# An antibody Fv against the UPF0102 protein DNJ96_06500

The target, UPF0102 protein DNJ96_06500 from Gammaproteobacteria: MNDDRRQDSGRAAEARALAFLSAKGLRLLARNWSCRSGEIDLVMLDGGTVVFVEVRYRKHSAWGGALESIDARKRQKLIRTAQFFLLKEQRWSNHPCRFDVIAMDSEQEINWLRNAFDG

The starting Fv: VH: EVQLVESGGDLVKPGGSLKLSCAASGFTFSDYFMSWVRQTPDKRLEWVATIGQSGYYSYYPDTVKGRFTISRDNAKNTLYLQMSSLKSEDTAMYYCTRDGENEDGDRVMMAYWGQGTSVTVSS VL: NIMMTQSPSSLAVSAGEKVTMNCKSSQSLYYSVFNENFLAWYQQKPGQSPKLLIYWGSNRYSGVPDRFTGSGSGTDFTLTISSVQTEDLAVYYCHQDLGVPPYTFGGGTKLEIK

Here is the predicted structure of the unmutated complex.
């Protein structure tokens, strides 16, 4: 029961992030793209740049909640998953890439952190 | 201890349907890529289906695409395979699988296999 | 689809002997971005589920005895058992797996102990 509600909130946050980034002119390439290494919430195209997006949501944004740095292990998993995406989707393999974070709180504020970490 | 327990295998007639289940325990189920692999009577191994961690992506070979559906219930730690339009060629032992991990925490090939559940398609 | 071909289809040896079996893929399994070959070897003893022996061409999975060695690169791979034990009676499968489907298996090599 609680896991289903968390997934519903996470999917809603992802949908809002997609709508936000689309309104900024980015085009969706994949949603929840997955391989054994992990899952990427959104893969977007910003001009010629492939953007791997992590969506973070905190119901109570009391501190560095949704804007906290992603720890090193999570970053490693995201980078490896992105490498598999580029291997599988070779049309994008020679494009520049970056990792962005979309952070949200319960008050529906969206913070877009471009180039949140280096791949 | 990682455990995968398949169930639901049966004898069915061609054209029939069957739903397999795999009960998972001993790990955080929602973190893992999960697959079904079958072994036919001649001992060949064939990949049948794979589903991503959140259930959003699923993958099938052409031999079963449109007839089989993989799904997961992360709240119940259960993987499913819904099979329809069954053919004699679908006769096999069906294994539920989970990827392994190396010492660096990288996910590697399928390392955990259940004991299998037997499906026989015969008139 | 990547075709996987194993040879020989079967062999029989005495305990203590060295065995070698081969696997060939229809395209390279080496990927420079990872510096790895995406090839695995599985062992299936009679009445048991497959067990992962070797991942990424040459890495032994946890708990696998060091008499099992995977080698090769690109399209040609070898599994070697340096001193066969009676419990090594099994069918051995190679498997290509790029981390995302599709996956394929070789037809297997049956090892018998005289």
């Amino acid at each position: 029961m609680n896991d289903d509600r968390r997934q519903d909130s996470g999917r809603a946050a992802e949908a809002r992030a997609l709508a936000f980034l689309s309104a900024k002119g980015l085009r969706l390439l994949a949603r929840n793209w997955s391989c054994r290494s992990g899952e990427i919430d959104l893969v977007m195209l910003d001009g010629g740049t492939v953007v791997f997006v992590e969506v973070r949501y905190r119901k109570h944004s009391a501190w560095g909640g949704a804007l906290e740095s992603i720890d090193a292990r999570k970053r490693q998993k995201l980078i490896r998953t992105a490498q598999f995406f580029l291997l599988k989707e070779q049309r994008w393999s020679n494009h520049p890439c970056r990792f962005d974070v979309i952070a949200m709180d319960s008050e529906q504020e969206i913070n877009w952190l471009r180039n949140a970490f280096d791949g | 201890e990682v455990q995968l327990v398949e169930s639901g295998g049966d004898l069915v007639k061609p054209g029939g349907s069957l739903k397999l289940s795999c009960a998972a325990s001993g790990f955080t189920f929602s973190d893992y890529f999960m697959s079904w692999v079958r072994q036919t009577p001649d001992k060949r191994l064939e990949w049948v289906a794979t589903i991503g961690q959140s259930g959003y992506y699923s993958y099938y070979p052409d031999t079963v695409k449109g007839r089989f559906t993989i799904s997961r219930d992360n709240a119940k730690n259960t993987l499913y395979l819904q099979m329809s339009s069954l053919k004699s060629e679908d006769t096999a032992m069906y294994y539920c699988t989970r990827d392994g991990e190396n010492e660096d925490g990288d996910r590697v090939m399928m390392a955990y296999w259940g004991q299998g559940t037997s499906v026989t398609v015969s008139s | 689809n990547i075709m996987m071909t194993q040879s020989p289809s079967s062999l029989a040896v005495s305990a203590g002997e060295k065995v070698t079996m081969n696997c060939k893929s229809s395209q390279s399994l080496y990927y420079s971005v990872f510096n790895e070959n995406f090839l695995a070897w599985y062992q299936q003893k009679p009445g048991q589920s497959p067990k992962l022996l070797i991942y990424w061409g040459s890495n032994r999975y946890s708990g696998v005895p060091d008499r099992f060695t995977g080698s090769g690169s690109g399209t040609d791979f070898t599994l070697t058992i340096s001193s066969v034990q009676t419990e090594d009676l099994a069918v051995y499968y190679c498997h290509q797996d790029l981390g995302v489907p599709p996956y394929t298996f070789g037809g297997g090599t049956k090892l018998e102990i005289k």

The site joins a strand-and-loop segment of the target, Asn32 to Glu39, with a helix bearing Arg80, Gln83, Phe84, Leu87 and Lys88. The heavy chain mainly covers the former, the light chain the latter, and both meet the loop residue Arg36. Antibody residues carry H: or L: and are numbered sequentially along each chain; target residues have no prefix.

All structures and outcomes come from comparing computed models, not from measurement.

## The strand edge and neighboring loops

The first candidate changes H:Ser54 to Gly and H:Val108 to Arg, and is predicted to diminish binding sharply. In the parent, meaning the best design so far, H:Ser54 of CDR-H2 hydrogen-bonds to Glu39, while H:Val108 of CDR-H3 grazes Arg36. The candidate has no reliable pose, so a lost hydroxyl and repulsion between arginines are only plausible causes.

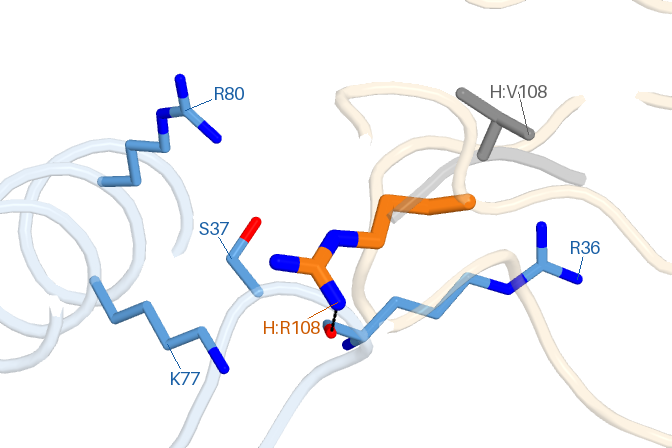
H:Val108 to Arg near Arg36, Ser37, Lys77 and Arg80, with the old side chain gray, the new one orange and target residues blue. Throughout, dashed lines are the polar contacts of just the one model drawn; the text follows the consensus of the predictions, so the two can differ.

Changing H:Phe33 to Ser, L:Gly99 to Asn and L:Pro102 to Ala underperforms badly in silico. H:Phe33 of CDR-H1 rests against Ser34, Cys35 and Arg36; in CDR-L3, L:Gly99 shares a backbone hydrogen bond with Arg36, and L:Pro102 skims Lys88. Serine may be too small to replace the ring's packing, though the new contacts are uncertain.

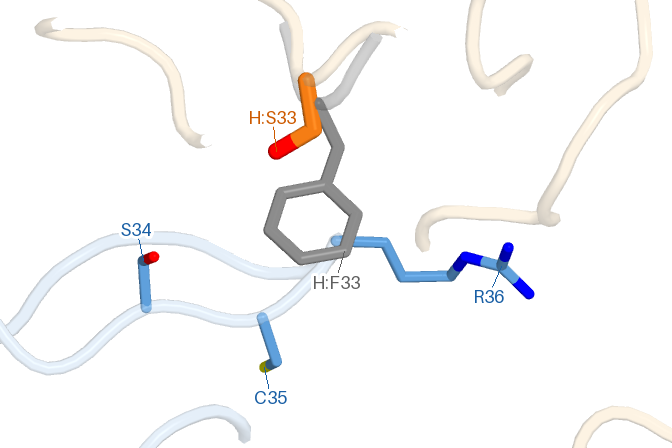
H:Phe33 to Ser, laid onto the parent's pose, beside Ser34, Cys35 and Arg36.

Together, H:Tyr57 to His and H:Tyr59 to Leu are predicted to diminish binding greatly. The first tyrosine lies against Asn32 and Trp33, and the second hydrogen-bonds to the Ser34 backbone. No dependable complex emerges, perhaps because leucine's side chain cannot supply that bond.

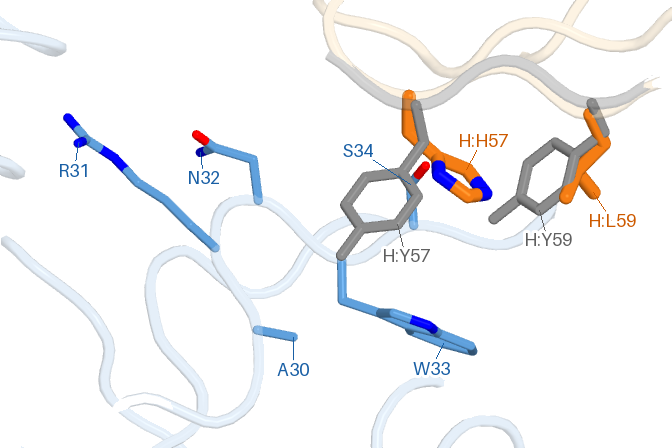
H:Tyr57 to His and H:Tyr59 to Leu, overlaid on the parent's pose near Asn32, Trp33 and Ser34.

A candidate combining H:Tyr56 to Ile, L:Leu98 to Glu and L:Val100 to Tyr strongly underperforms in silico. The parent's H:Tyr56 contacts Arg31 and Asn32, L:Leu98 brushes Phe84, and L:Val100 nestles against Trp33, Cys35 and Lys88. Tyrosine might overfill the valine's space, but the modelled pose is too uncertain to tell.

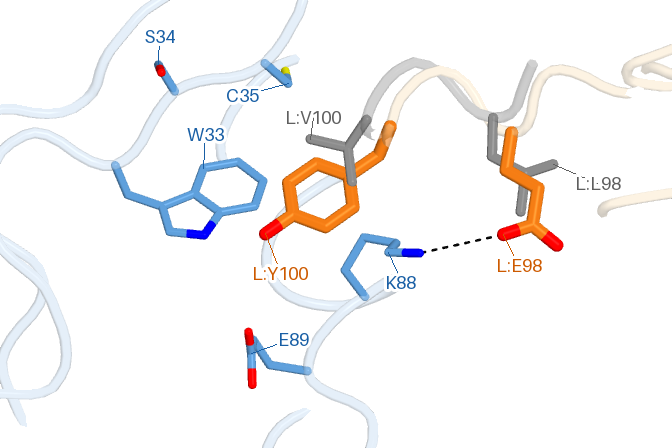
L:Val100 to Tyr and L:Leu98 to Glu, with Trp33, Cys35 and Lys88.

## Around the Arg36 loop

Substituting H:Met110 to Arg, L:Tyr31 to Pro and L:Gly99 to Pro is predicted to diminish binding severely. H:Met110 lies at the fringe of Arg36, and L:Tyr31 of CDR-L1 leans on Leu87. Proline restricts the backbone and lacks an amide hydrogen, so it could disturb the bond from L:Gly99 to Arg36; there is no trustworthy pose to confirm this.

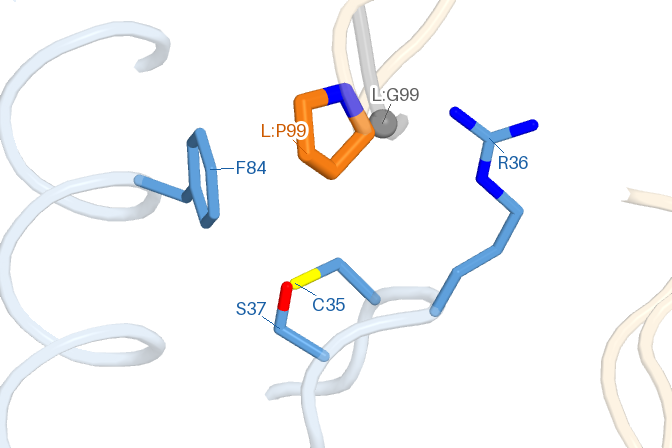
L:Gly99 to Pro beside Cys35, Arg36, Ser37 and Phe84.

With H:Phe33 to Tyr, H:Gln53 to Asn and H:Arg107 to Trp, the Fv underperforms by a wide margin in silico. H:Gln53 originally bonds to the Cys35 backbone, while the other two residues flank Arg36. The new arrangement is unresolved, but a shorter amide may miss its partner and bulkier rings may crowd the loop.

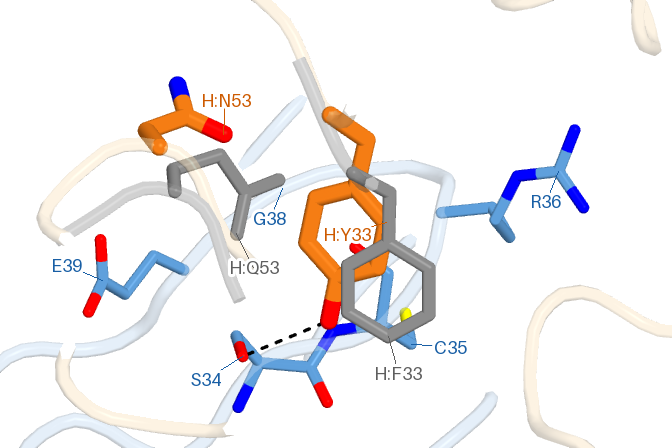
H:Phe33 to Tyr and H:Gln53 to Asn, with Cys35, Arg36 and Gly38.

The pair L:Asp97 to Arg and L:Gly99 to Val is predicted to diminish binding steeply. L:Asp97 forms a salt bridge with Arg36, so reversing its charge probably turns attraction into repulsion. Valine also adds bulk where backbones meet, and the candidate finds no convincing placement.

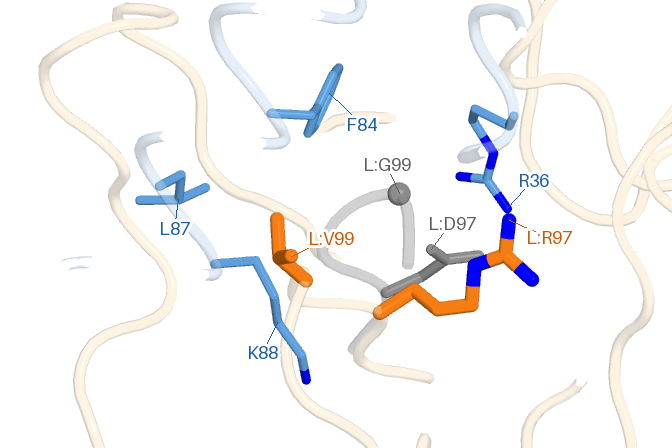
L:Gly99 to Val and L:Asp97 to Arg, set on the parent's pose near Arg36, Phe84 and Lys88.

Changing L:Gly99 to Arg and L:Pro102 to Arg heavily underperforms in silico. These positions adjoin Arg36 and Lys88, respectively. No firm pose results, and two added positive charges seem ill suited to such basic neighbors.

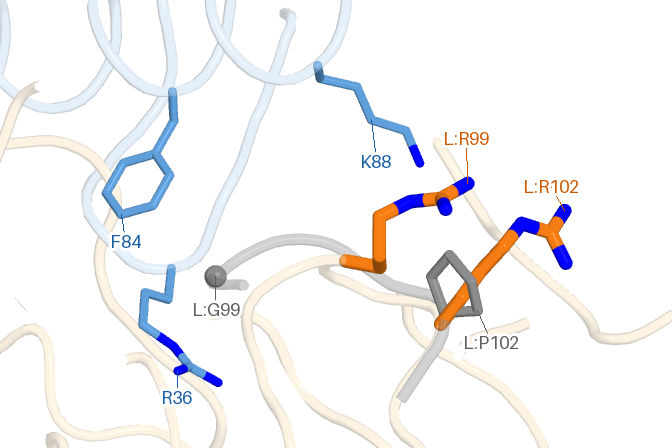
L:Gly99 to Arg and L:Pro102 to Arg, superimposed on the parent's pose with Arg36, Phe84 and Lys88.

The combination of H:Phe33 to Leu, H:Tyr57 to Gln and H:Arg107 to Asp is predicted to boost binding and becomes the parent. H:Leu33 keeps the packing with Cys35 and Arg36, while H:Gln57 touches Ser34 instead of Asn32 and Trp33. L:Val100 loses contact with Lys88. Where H:Arg107 held a like charge near Lys77, H:Asp107 makes a salt bridge and still contacts Arg36. This charge reversal is an appealing explanation, although no candidate isolates it.

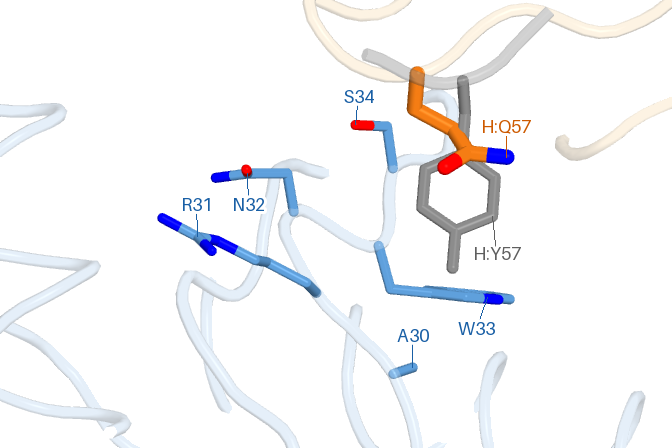
H:Tyr57 to Gln beside Asn32, Trp33 and Ser34.

A candidate with H:Asp99 to Asn, H:Asp106 to Leu and L:Phe38 to Glu outperforms that parent in silico, and all three substitutions carry forward. H:Asn99 stays against Arg36 without its former salt bridge, and H:Leu106 reaches Gln76 from a previously unengaged position. L:Glu38 trades packing with Phe84 for a salt bridge to Arg36.

Among other shifts, H:Asp107 moves its bridge from Lys77 to Arg36 and bonds to Ser37, while H:Gln57 loses its Ser34 packing. The gain may reflect a better arrangement of carboxylates around Arg36, whose guanidinium can serve several partners.

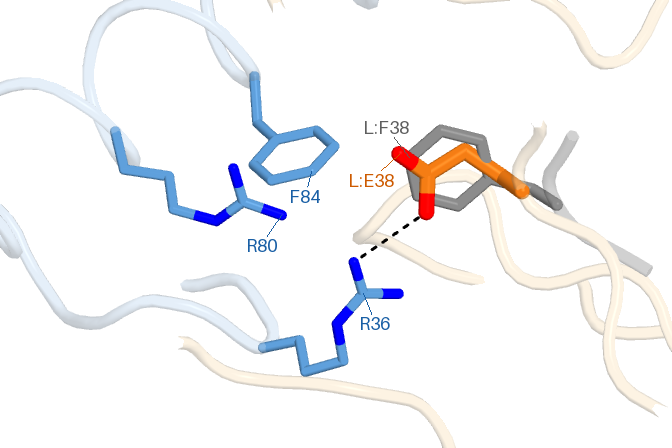
L:Phe38 to Glu with Arg36, Arg80 and Phe84.

Changing H:Glu101 to Asp, H:Val108 to Leu and L:Gly99 to Ala is predicted to diminish binding drastically. The heavy-chain residues make only glancing contact with Lys77 and Arg36, respectively, and the candidate cannot be reliably positioned. Even a methyl group may upset the backbone bond at L:Gly99, though the accompanying substitutions could also be responsible.

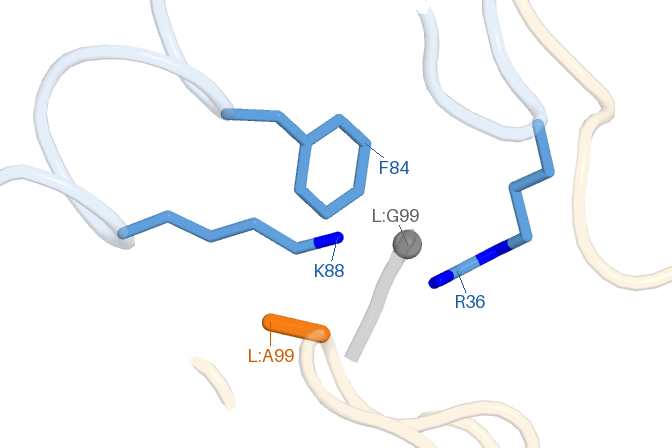
L:Gly99 to Ala near Arg36, Phe84 and Lys88.

## The helix face and adjoining contacts

With L:Tyr31 to Glu and L:Phe34 to Tyr, the candidate outperforms in silico and takes over as parent. L:Tyr31 by now bonds to the Gln83 backbone and contacts Gln83, Phe84 and Leu87; glutamate retains only Phe84. L:Tyr34 keeps Arg80 and Phe84 but releases Gln83.

Elsewhere, H:Gln57 gains Trp33 packing and a bond to the Ser34 backbone, and H:Asp107 adds a backbone hydrogen bond to Arg36. Its Ser37 bond disappears, as do salt bridges to Arg80. The local contacts do not explain the gain, which may reflect a reseating of the Fv.

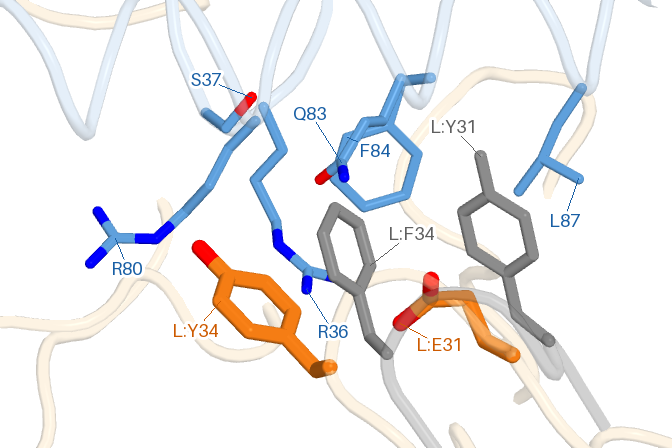
L:Phe34 to Tyr and L:Tyr31 to Glu, with Arg80, Gln83, Phe84 and Leu87.

Substituting H:Met109 to Leu, L:Tyr34 to Gly and L:Leu98 to Ala is predicted to diminish binding greatly. H:Leu109 and L:Ala98 remain marginal contacts, but glycine gives up the ring's packing against Arg80 and Phe84. L:Val33 and L:Val100 also lose helix contacts. A looser hold on the helix probably outweighs a new salt bridge from H:Glu101 to Arg73.

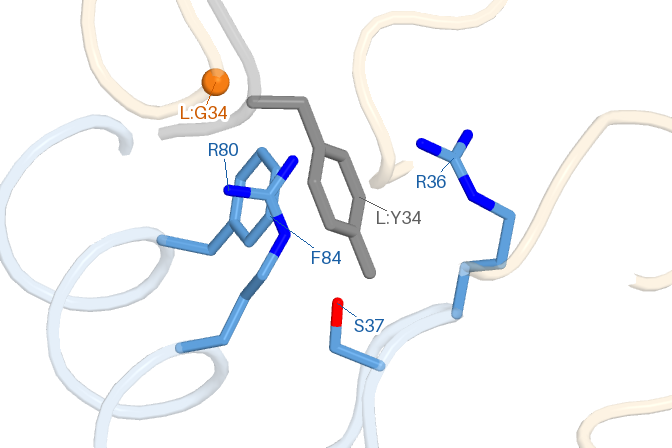
L:Tyr34 to Gly near Arg36, Arg80 and Phe84.

The pairing of H:Gln57 to Tyr and H:Asp107 to Phe far underperforms in silico. Glutamine engages Trp33 and Ser34, while aspartate holds Arg36 by both charge and backbone. Without a credible pose the cause is uncertain, but tyrosine is accommodated in the starting Fv, which casts suspicion on the lost carboxylate.

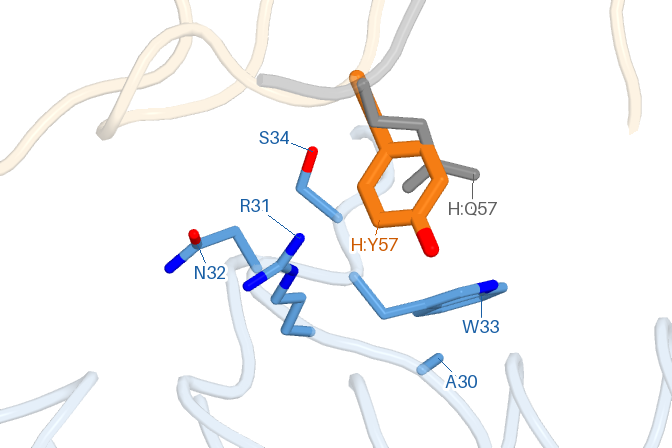
H:Gln57 to Tyr alongside Asn32, Trp33 and Ser34.

Changing H:Tyr59 to Ile and L:Glu31 to Phe is predicted to diminish binding sharply. Isoleucine, like leucine earlier, lacks a hydroxyl for the Ser34 backbone, and phenylalanine replaces an acid lying against Phe84. Either could matter, as the modelled complex is ill defined.

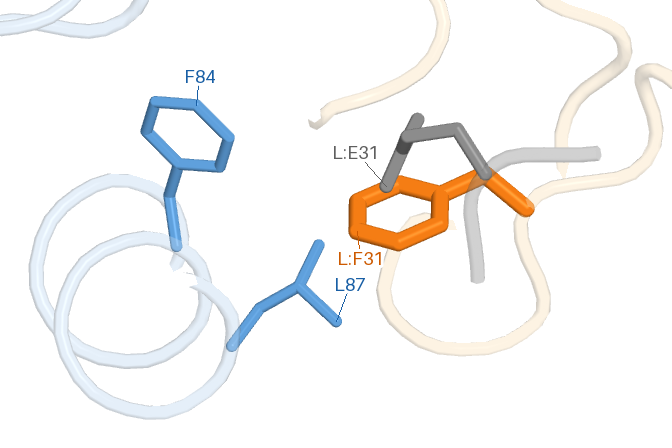
L:Glu31 to Phe with Phe84 and Leu87.

A candidate carrying L:Glu38 to Leu and L:Pro101 to Ser underperforms severely in silico. Leucine forfeits the salt bridge and scarcely reaches Arg36, while serine loses proline's backbone hydrogen bond to Lys88. Bonds from H:Gln53 to Cys35 and L:Gly99 to Arg36 also vanish, suggesting a wider disturbance that new packing by H:Leu106 and H:Met109 cannot offset.

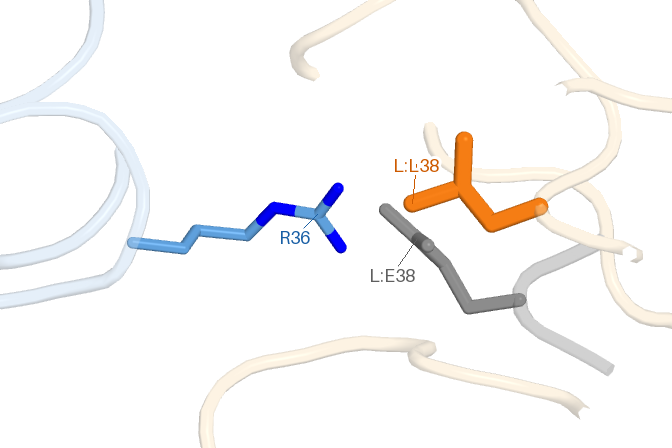
L:Glu38 to Leu beside Arg36.

## The whole interface

The best design, which far outperforms the start in silico, carries H:Leu33, H:Gln57, H:Asn99, H:Leu106, H:Asp107, L:Glu31, L:Tyr34 and L:Glu38.

Its sequence: VH: EVQLVESGGDLVKPGGSLKLSCAASGFTFSDYLMSWVRQTPDKRLEWVATIGQSGYQSYYPDTVKGRFTISRDNAKNTLYLQMSSLKSEDTAMYYCTRNGENEDGLDVMMAYWGQGTSVTVSS VL: NIMMTQSPSSLAVSAGEKVTMNCKSSQSLYESVYNENELAWYQQKPGQSPKLLIYWGSNRYSGVPDRFTGSGSGTDFTLTISSVQTEDLAVYYCHQDLGVPPYTFGGGTKLEIK

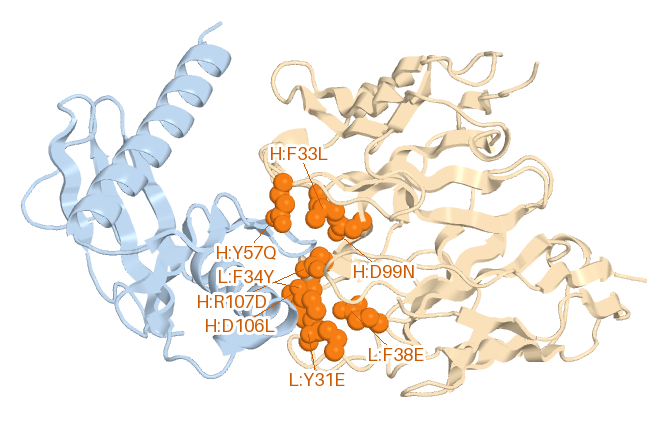
The final complex, with the target pale blue, the Fv pale orange and side chains that differ from the start as orange spheres.

The predictions favor an acidic pocket for Arg36, built from H:Asp107, L:Glu38 and L:Asp97, with L:Gly99 meeting the loop backbone. Along the strands they favor hydrogen-bonding side chains at H:Gln53, H:Ser54, H:Gln57 and H:Tyr59, supported by the modest hydrophobic bulk of H:Leu33 and L:Val100. On the helix, they favor an aromatic ring such as L:Tyr34 against Arg80 and Phe84, with L:Val33 packing alongside and the L:Pro101 backbone bonding to Lys88.

They argue against added positive charge near Arg36, any replacement of L:Gly99, aromatic residues in place of H:Asp107 and aliphatic ones in place of H:Tyr59. Because every candidate combines substitutions, each single-position preference remains an inference.